Interviewer: The target is a B12 binding domain protein from Streptomyces: MQELPLISGPDPARELDALFVNAPLRDYEQRPRTNDYTLPVLGMAYIATYAQQAGFNVGIIDAEAHGLGIAATAKLVNTARPRWAAMNLLAPTYEMSARIATALDPGIALMVGGHHAKAMPDRVLADPRMANLRALVLGEGELRRV

The starting antibody Fv, numbered sequentially along each chain, is: VH: EVQLQESGPSLVKPSQTLSLTCSVTGDSVSGRFWSWIRKFPGNKLEYMGYIYGGDGTIYHPSLKSRISITRDTSKNQYYLQLNSVTTEDTATYYCARTYIGYWGQGTSVTVSS VL: DIVLTQSPATLSVTPGDSVSLSCRASQSVLSVLHWYQQKSHESPRLLIKYASQLLSGIPSRFSGSGSGTDFTLSINSVETEDFGMYFCQQALSDLDTFGGGTKLEIK

Folding the sequences together gives this model.
């Protein structure tokens, strides 16, 4: 079994521009993970690589792969103190992502994308748990600033 | 410029409820993680619990039956309530904004007849 | 519960000595381990986050290393203001736990 770094990618000598967060499928605090099998987050790794090539200092937390709960995930992001947190909003993970979002420190700007954000942007913008939301990625090359 | 200050009684009798207040300036208690931590005689630290997000709480398992952490955003305060105290609850109690080093100066609480 | 065991419990040194403080976790905490200093009659101060990341304003003589279950705080050439208690803290689980502490004392 290969153990991935908890926060992979960033240069620790630089300020952290963005932290990409892969939200867990469920709150593992209430129901601990019962298997060790995980898959890498390939889509998020590609996005982080593009940001890195553009000169940004970025990192990834795969909360699903590490079996992290909501509070644990938010604590990790807050302790890392990125300028931006970024999450893909998918229907299966929306509720977990929203719970993480509401627990982020106020100074951390939230950027969201993914299928749910594209399909229901006004509902995401209206969600009070998304108070940190500052950007909504609606498609290739399309950004809605908040 | 973020400051936290504990207030409350320094002496509480066994079986009573310990109630402490943390007053916060320079930040809002409506977000973030707001914690209560205590240090026992003998220099052992215990993370009692915290309130976070939309009023989610996480408590130490040994305290779950008698602890409550709440907040009042209009006063910018958050609170510890610990029911049915015993002499083993004698400690210095700290409030803290977790993970960035903002701690109150601590308040000493003795539980004694 | 994740138990953190700090050793030694007390470390007596002369200013100028270099020291290492140990923190061992009962199960892997990955790198989600933080180090605090607490001097008499003061609140704890965060020195190092994520095992090795020194906080701004903390002297460079402090450093941290380790991952998984075994962690070390090192102080290169101890100064008189460094004496006090040192605690490790894990934050991987929803509820954090602290180690029992190491007292760094003069001589």
């Amino acid at each position: 079994m290969q153990e991935l770094p908890l926060i992979s990618g960033p240069d620790p000598a630089r300020e952290l521009d963005a932290l990409f967060v892969n939200a867990p499928l469920r709150d593992y605090e209430q129901r601990p993970r019962t298997n060790d099998y995980t898959l890498p987050v390939l889509g998020m790794a590609y996005i982080a690589t593009y940001a890195q090539q553009a000169g940004f200092n970025v990192g990834i937390i795969d909360a699903e792969a590490h079996g992290l709960g909501i509070a644990a995930t938010a604590k990790l992001v807050n302790t890392a103190r990125p300028r931006w947190a970024a999450m893909n909003l998918l229907a299966p993970t929306y509720e977990m992502s929203a719970r993480i979002a509401t627990a982020l420190d106020p100074g951390i700007a939230l950027m969201v994308g993914g299928h749910h954000a594209k399909a229901m942007p006004d509902r995401v913008l209206a969600d009070p748990r998304m108070a940190n939301l500052r950007a909504l990625v609606l498609g290739e090359g399309e950004l809605r600033r908040v | 410029e973020v400051q936290l200050q504990e207030s409350g009684p320094s002496l509480v009798k066994p079986s009573q409820t310990l109630s402490l207040t943390c007053s916060v300036t320079g930040d809002s208690v409506s977000g973030r993680f707001w914690s209560w931590i205590r240090k026992f005689p003998g220099n052992k630290l215990e993370y009692m619990g915290y309130i976070y997000g939309g009023d989610g709480t996480i408590y130490h398992p040994s305290l779950k039956s008698r602890i409550s952490i709440t907040r009042d955003t209009s006063k910018n305060q958050y609170y510890l309530q610990l029911n049915s105290v015993t002499t083993e609850d004698t400690a210095t109690y700290y409030c803290a904004r977790t993970y960035i080093g903002y701690w109150g100066q601590g308040t000493s609480v003795t539980v004694s007849s | 519960d994740i138990v953190l065991t700090q050793s030694p419990a007390t470390l007596s040194v002369t200013p100028g000595d270099s020291v290492s403080l140990s923190c061992r976790a009962s199960q892997s905490v990955l790198s989600v381990l933080h180090w605090y200093q607490q001097k008499s009659h003061e609140s704890p101060r965060l020195l190092i986050k994520y095992a090795s990341q020194l906080l701004s304003g903390i002297p460079s003589r402090f450093s941290g290393s380790g991952s998984g279950t075994d962690f070390t705080l090192s102080i290169n050439s101890v100064e008189t203001e460094d004496f006090g208690m040192y605690f490790c803290q894990q934050a991987l689980s929803d509820l954090d736990t602290f180690g029992g502490g190491t007292k760094l004392e003069i001589k």

Designer: Every structure and outcome here is computed, with no affinity measured.

Interviewer: What happens with VH F33Y+G53N?

Designer: VH F33 rests against the target's A71, A74, K75 and A103, while VH G53 grazes T102 and A103. Predicted binding is far weaker. No reliable pose emerges, and this pair alone cannot show which replacement is responsible.

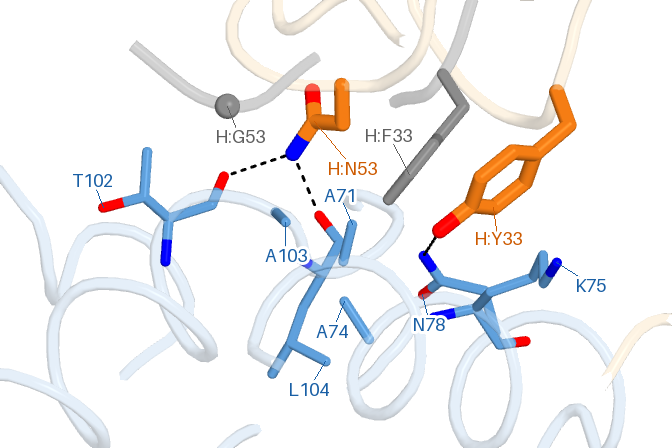
VH F33Y+G53N near target A71, A74, K75, T102 and A103, with old side chains gray, new ones orange and target residues blue. Throughout, dashed lines are the polar contacts of just the one model drawn; the text follows the consensus of the predictions, so the two can differ.

Interviewer: And VH F33Y alone?

Designer: This adds just a hydroxyl to the ring lying on those alanines and K75. Computed binding drops sharply, again without a dependable pose. The snug, largely nonpolar patch probably cannot accommodate the hydroxyl.

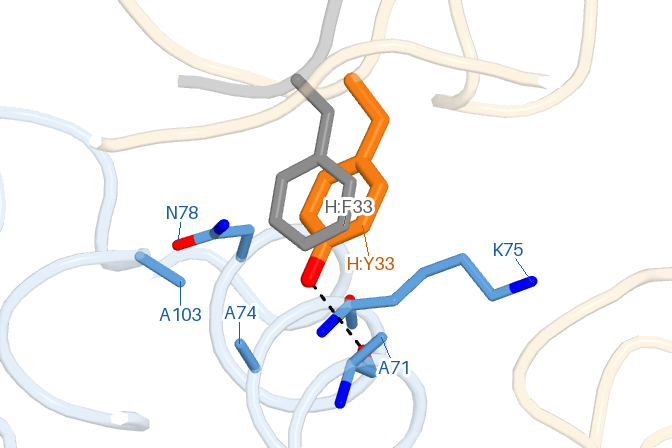
VH F33Y beside target A71, A74, K75 and A103.

Interviewer: What about VL K49W?

Designer: This framework lysine touches target T79 and hydrogen-bonds to its backbone. The design comes out far behind in the prediction. Tryptophan finds no stable contact, the pose moves, and VL Y50 loses its bond to the target's L76 backbone. A bulky ring seems a poor substitute for a flexible hydrogen-bond donor.

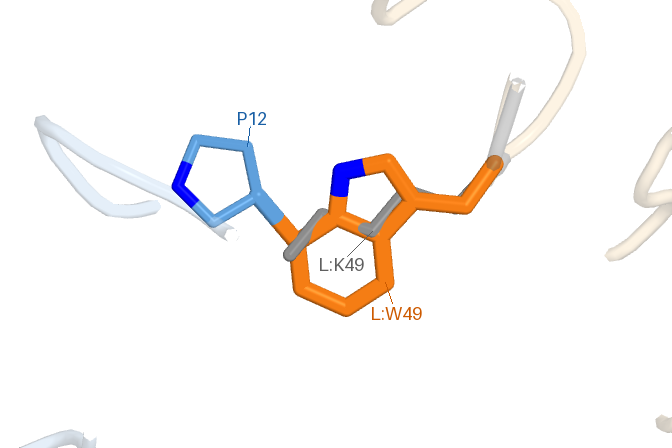
VL K49W with target P12, the old binder superimposed on the new pose.

Interviewer: How does VL S93T fare?

Designer: This CDR-L3 serine bonds to target K75 through its own backbone. Predicted binding is improved, making this the incumbent. Threonine keeps the same bond, so contacts don't explain the gain; its branched side chain may steady the loop.

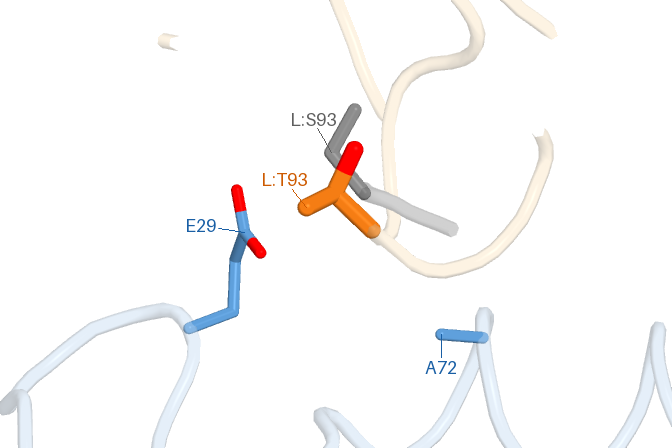
VL S93T near target E29 and A72.

Interviewer: What does VL D94E do on that background?

Designer: VL D94 sits near the target's acidic D27 and E29, hydrogen-bonds to the backbone of A71 and A72, and uses its own backbone to bond E29 and K75. Computed binding goes down. Glutamate keeps the K75 bond but loses the others. Its extra length probably spoils the fit against the start of the target helix.

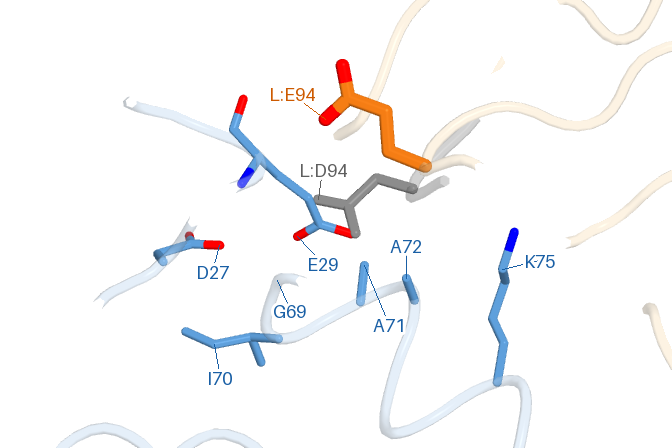
VL D94E among target D27, E29, A71, A72 and K75.

Interviewer: And VH Y50K with VL A91Q?

Designer: VH Y50 lies against target A71 and K75; VL A91 just brushes A72 and K75. Predicted binding is greatly reduced, with no trustworthy pose. Losing the ring, placing a positive charge near K75 or crowding the alanine's space could each contribute.

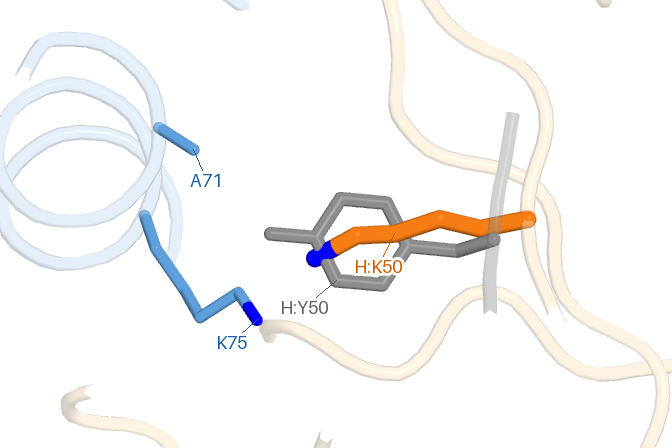
VH Y50K beside target A71 and K75.

Interviewer: What about VH F33L with VL D94N?

Designer: These change the ring on the alanine patch and the aspartate bonded to the helix backbone. The design falls far behind the incumbent in the prediction. In a shifted pose, leucine misses target A103, while asparagine touches only E29 and loses the aspartate's hydrogen bonds. Either loss could matter.

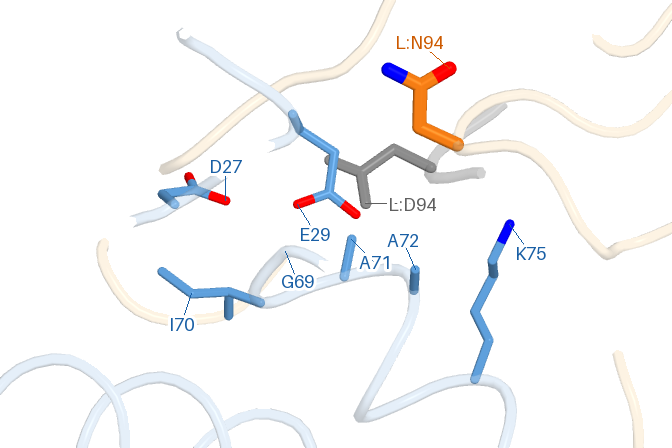
VL D94N among target D27, E29, A71, A72 and K75.

Interviewer: How about VH Y50E with VL A91D?

Designer: The original tyrosine and alanine both border target K75, with the tyrosine also covering A71. Predicted binding is weaker. Both acids form salt bridges with K75, but the pose shifts, separating VH Y52 from A71 and VL V32 from L76 and breaking VL K49's bond to T79. Charge pairing apparently cannot repay the lost fit.

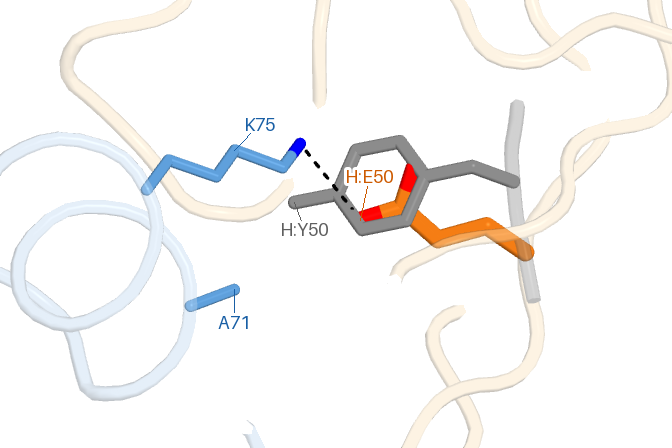
VH Y50E beside target A71 and K75.

Interviewer: What comes of VH F33Y+Y99R?

Designer: Alongside VH F33 on its alanine patch, VH Y99 in CDR-H3 touches target N78 and T79 and hydrogen-bonds to D105. Computed binding falls steeply, and no credible pose appears. VH F33Y does that alone, so this says little about the arginine.

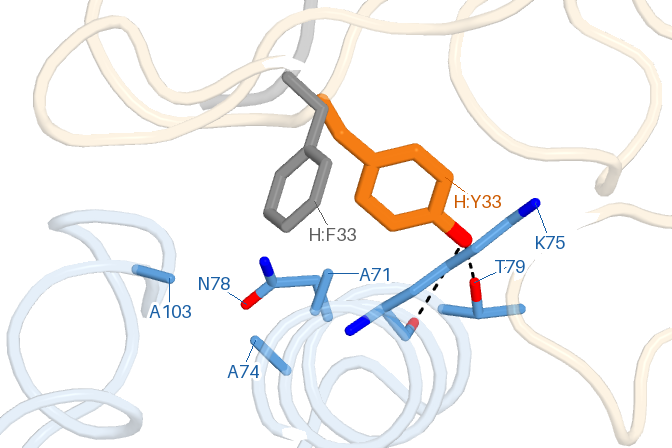
VH F33Y near target A71, A74, K75 and A103.

Interviewer: And VL D94V?

Designer: The aspartate has acidic neighbours on the target, but also those bonds to the A71 and A72 backbone. Predicted binding is much weaker. Valine removes the repulsion and retains the backbone bond to K75, yet its side chain cannot hydrogen-bond. All the replacements here suggest that aspartate's short, charged side chain is worth the nearby like charges.

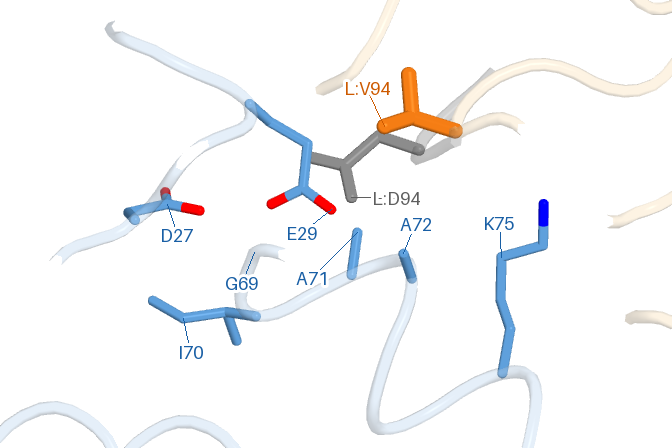
VL D94V among target D27, E29, A71, A72 and K75.

Interviewer: What happens with VH G31R+G53A?

Designer: VH G31 in CDR-H1 has no lasting target contact, and VH G53 in CDR-H2 only skims T102 and A103. Computed binding goes up, and this becomes the incumbent, retaining VL S93T. Arginine lies against target P106 and hydrogen-bonds to N132 and the L104 backbone. Alanine settles against T102 and A103. Both plausibly fill unused space, though their contributions cannot be separated.

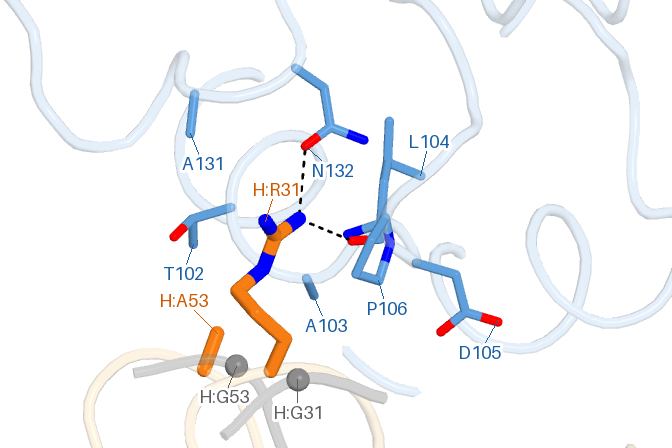
VH G31R+G53A near target T102, A103, L104, P106 and N132.

Interviewer: What about VH Y52H with VL A91I?

Designer: VH Y52 covers target A71 and A103, while VL A91 scarcely reaches K75. The design comes out well behind in the prediction, by a large margin and without a reliable pose. Histidine may cover the alanines poorly, or isoleucine may crowd K75.

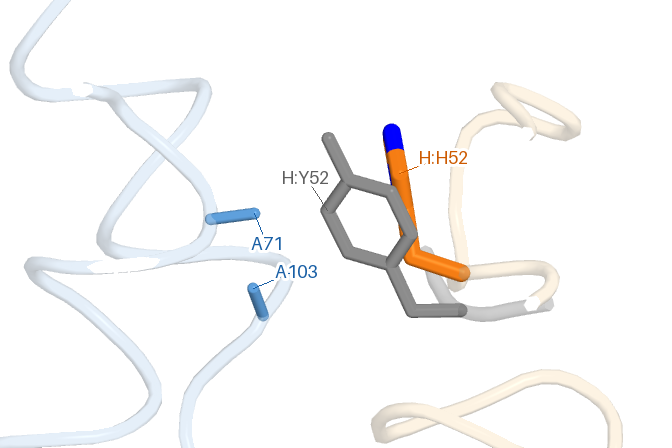
VH Y52H beside target A71 and A103, the variant superimposed on the earlier pose.

Interviewer: How does VL L30Y fare?

Designer: This CDR-L1 leucine leans on target E3, L6 and H66. Predicted binding is essentially unchanged, so the incumbent stays. Tyrosine keeps those contacts and adds a hydrogen bond to H66, but VL L92 loses touch with target L68. The gain and loss may cancel.

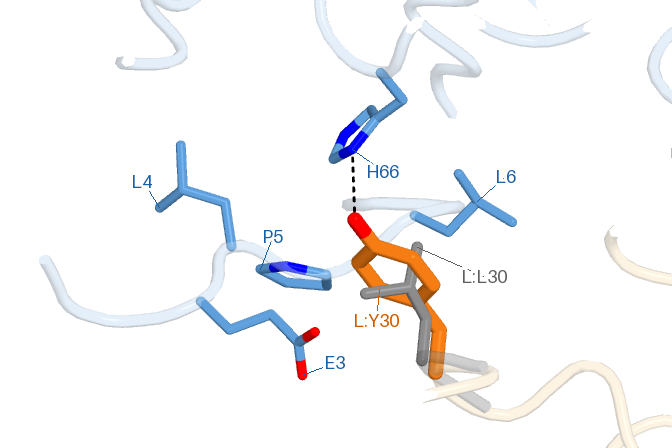
VL L30Y beside target E3, L6 and H66.

Interviewer: And VH Y52R with VL L30D?

Designer: The tyrosine sits on target A71 and A103, the leucine on E3, L6 and H66. Predicted binding is sharply reduced, with no convincing pose. Both replacements put charge onto partly nonpolar surfaces, and aspartate may also repel E3, but neither is isolated.

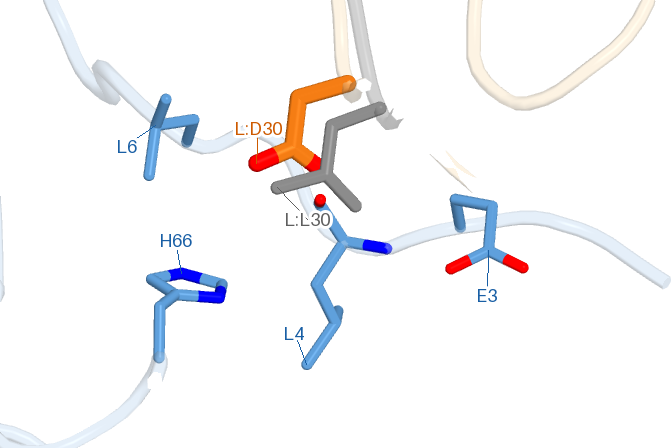
VL L30D near target E3, L6 and H66, the variant superimposed on the earlier pose.

Interviewer: Which design is best overall?

Designer: The one carrying VH G31R+G53A and VL S93T, whose predicted binding is far stronger than the start's, with a confidently modelled interface: VH: EVQLQESGPSLVKPSQTLSLTCSVTGDSVSRRFWSWIRKFPGNKLEYMGYIYAGDGTIYHPSLKSRISITRDTSKNQYYLQLNSVTTEDTATYYCARTYIGYWGQGTSVTVSS VL: DIVLTQSPATLSVTPGDSVSLSCRASQSVLSVLHWYQQKSHESPRLLIKYASQLLSGIPSRFSGSGSGTDFTLSINSVETEDFGMYFCQQALTDLDTFGGGTKLEIK

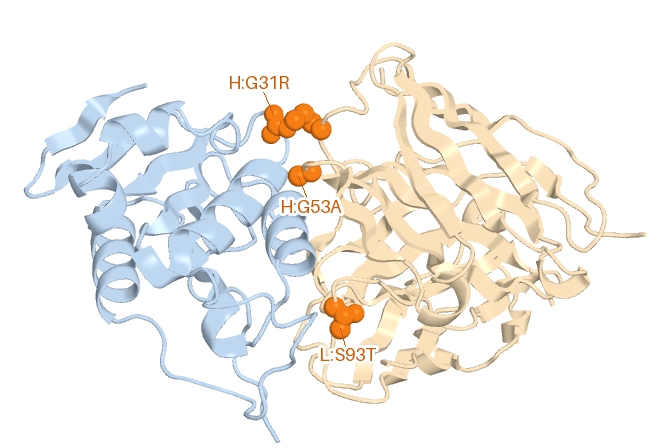
The whole final complex, target pale blue and binder pale orange, with side chains that differ from the start as orange spheres.

Interviewer: What does this target want from a binder?

Designer: The predictions favor aromatic cover for the target helix from A71 to A80 and nearby A103, supplied by phenylalanine at VH 33 and tyrosines at VH 50, 52 and 99 and VL 50. Target K75 is held by a salt bridge from VL D96 and backbone bonds from VL T93 and D94. Aspartate is preferred at VL 94, threonine over serine at VL 93, and lysine over tryptophan at VL 49.

At the edges, they favor VH R31 together with a small VH A53 to engage target T102 to P106, beside VH R32's salt bridge to D105. VL 30 accepts leucine or tyrosine. They argue against a hydroxyl on VH F33 and against replacing VL D94 merely to relieve repulsion. Trading the CDR-H2 tyrosines for charged or smaller residues and enlarging VL A91 also look unfavorable, though that evidence comes only from combined replacements.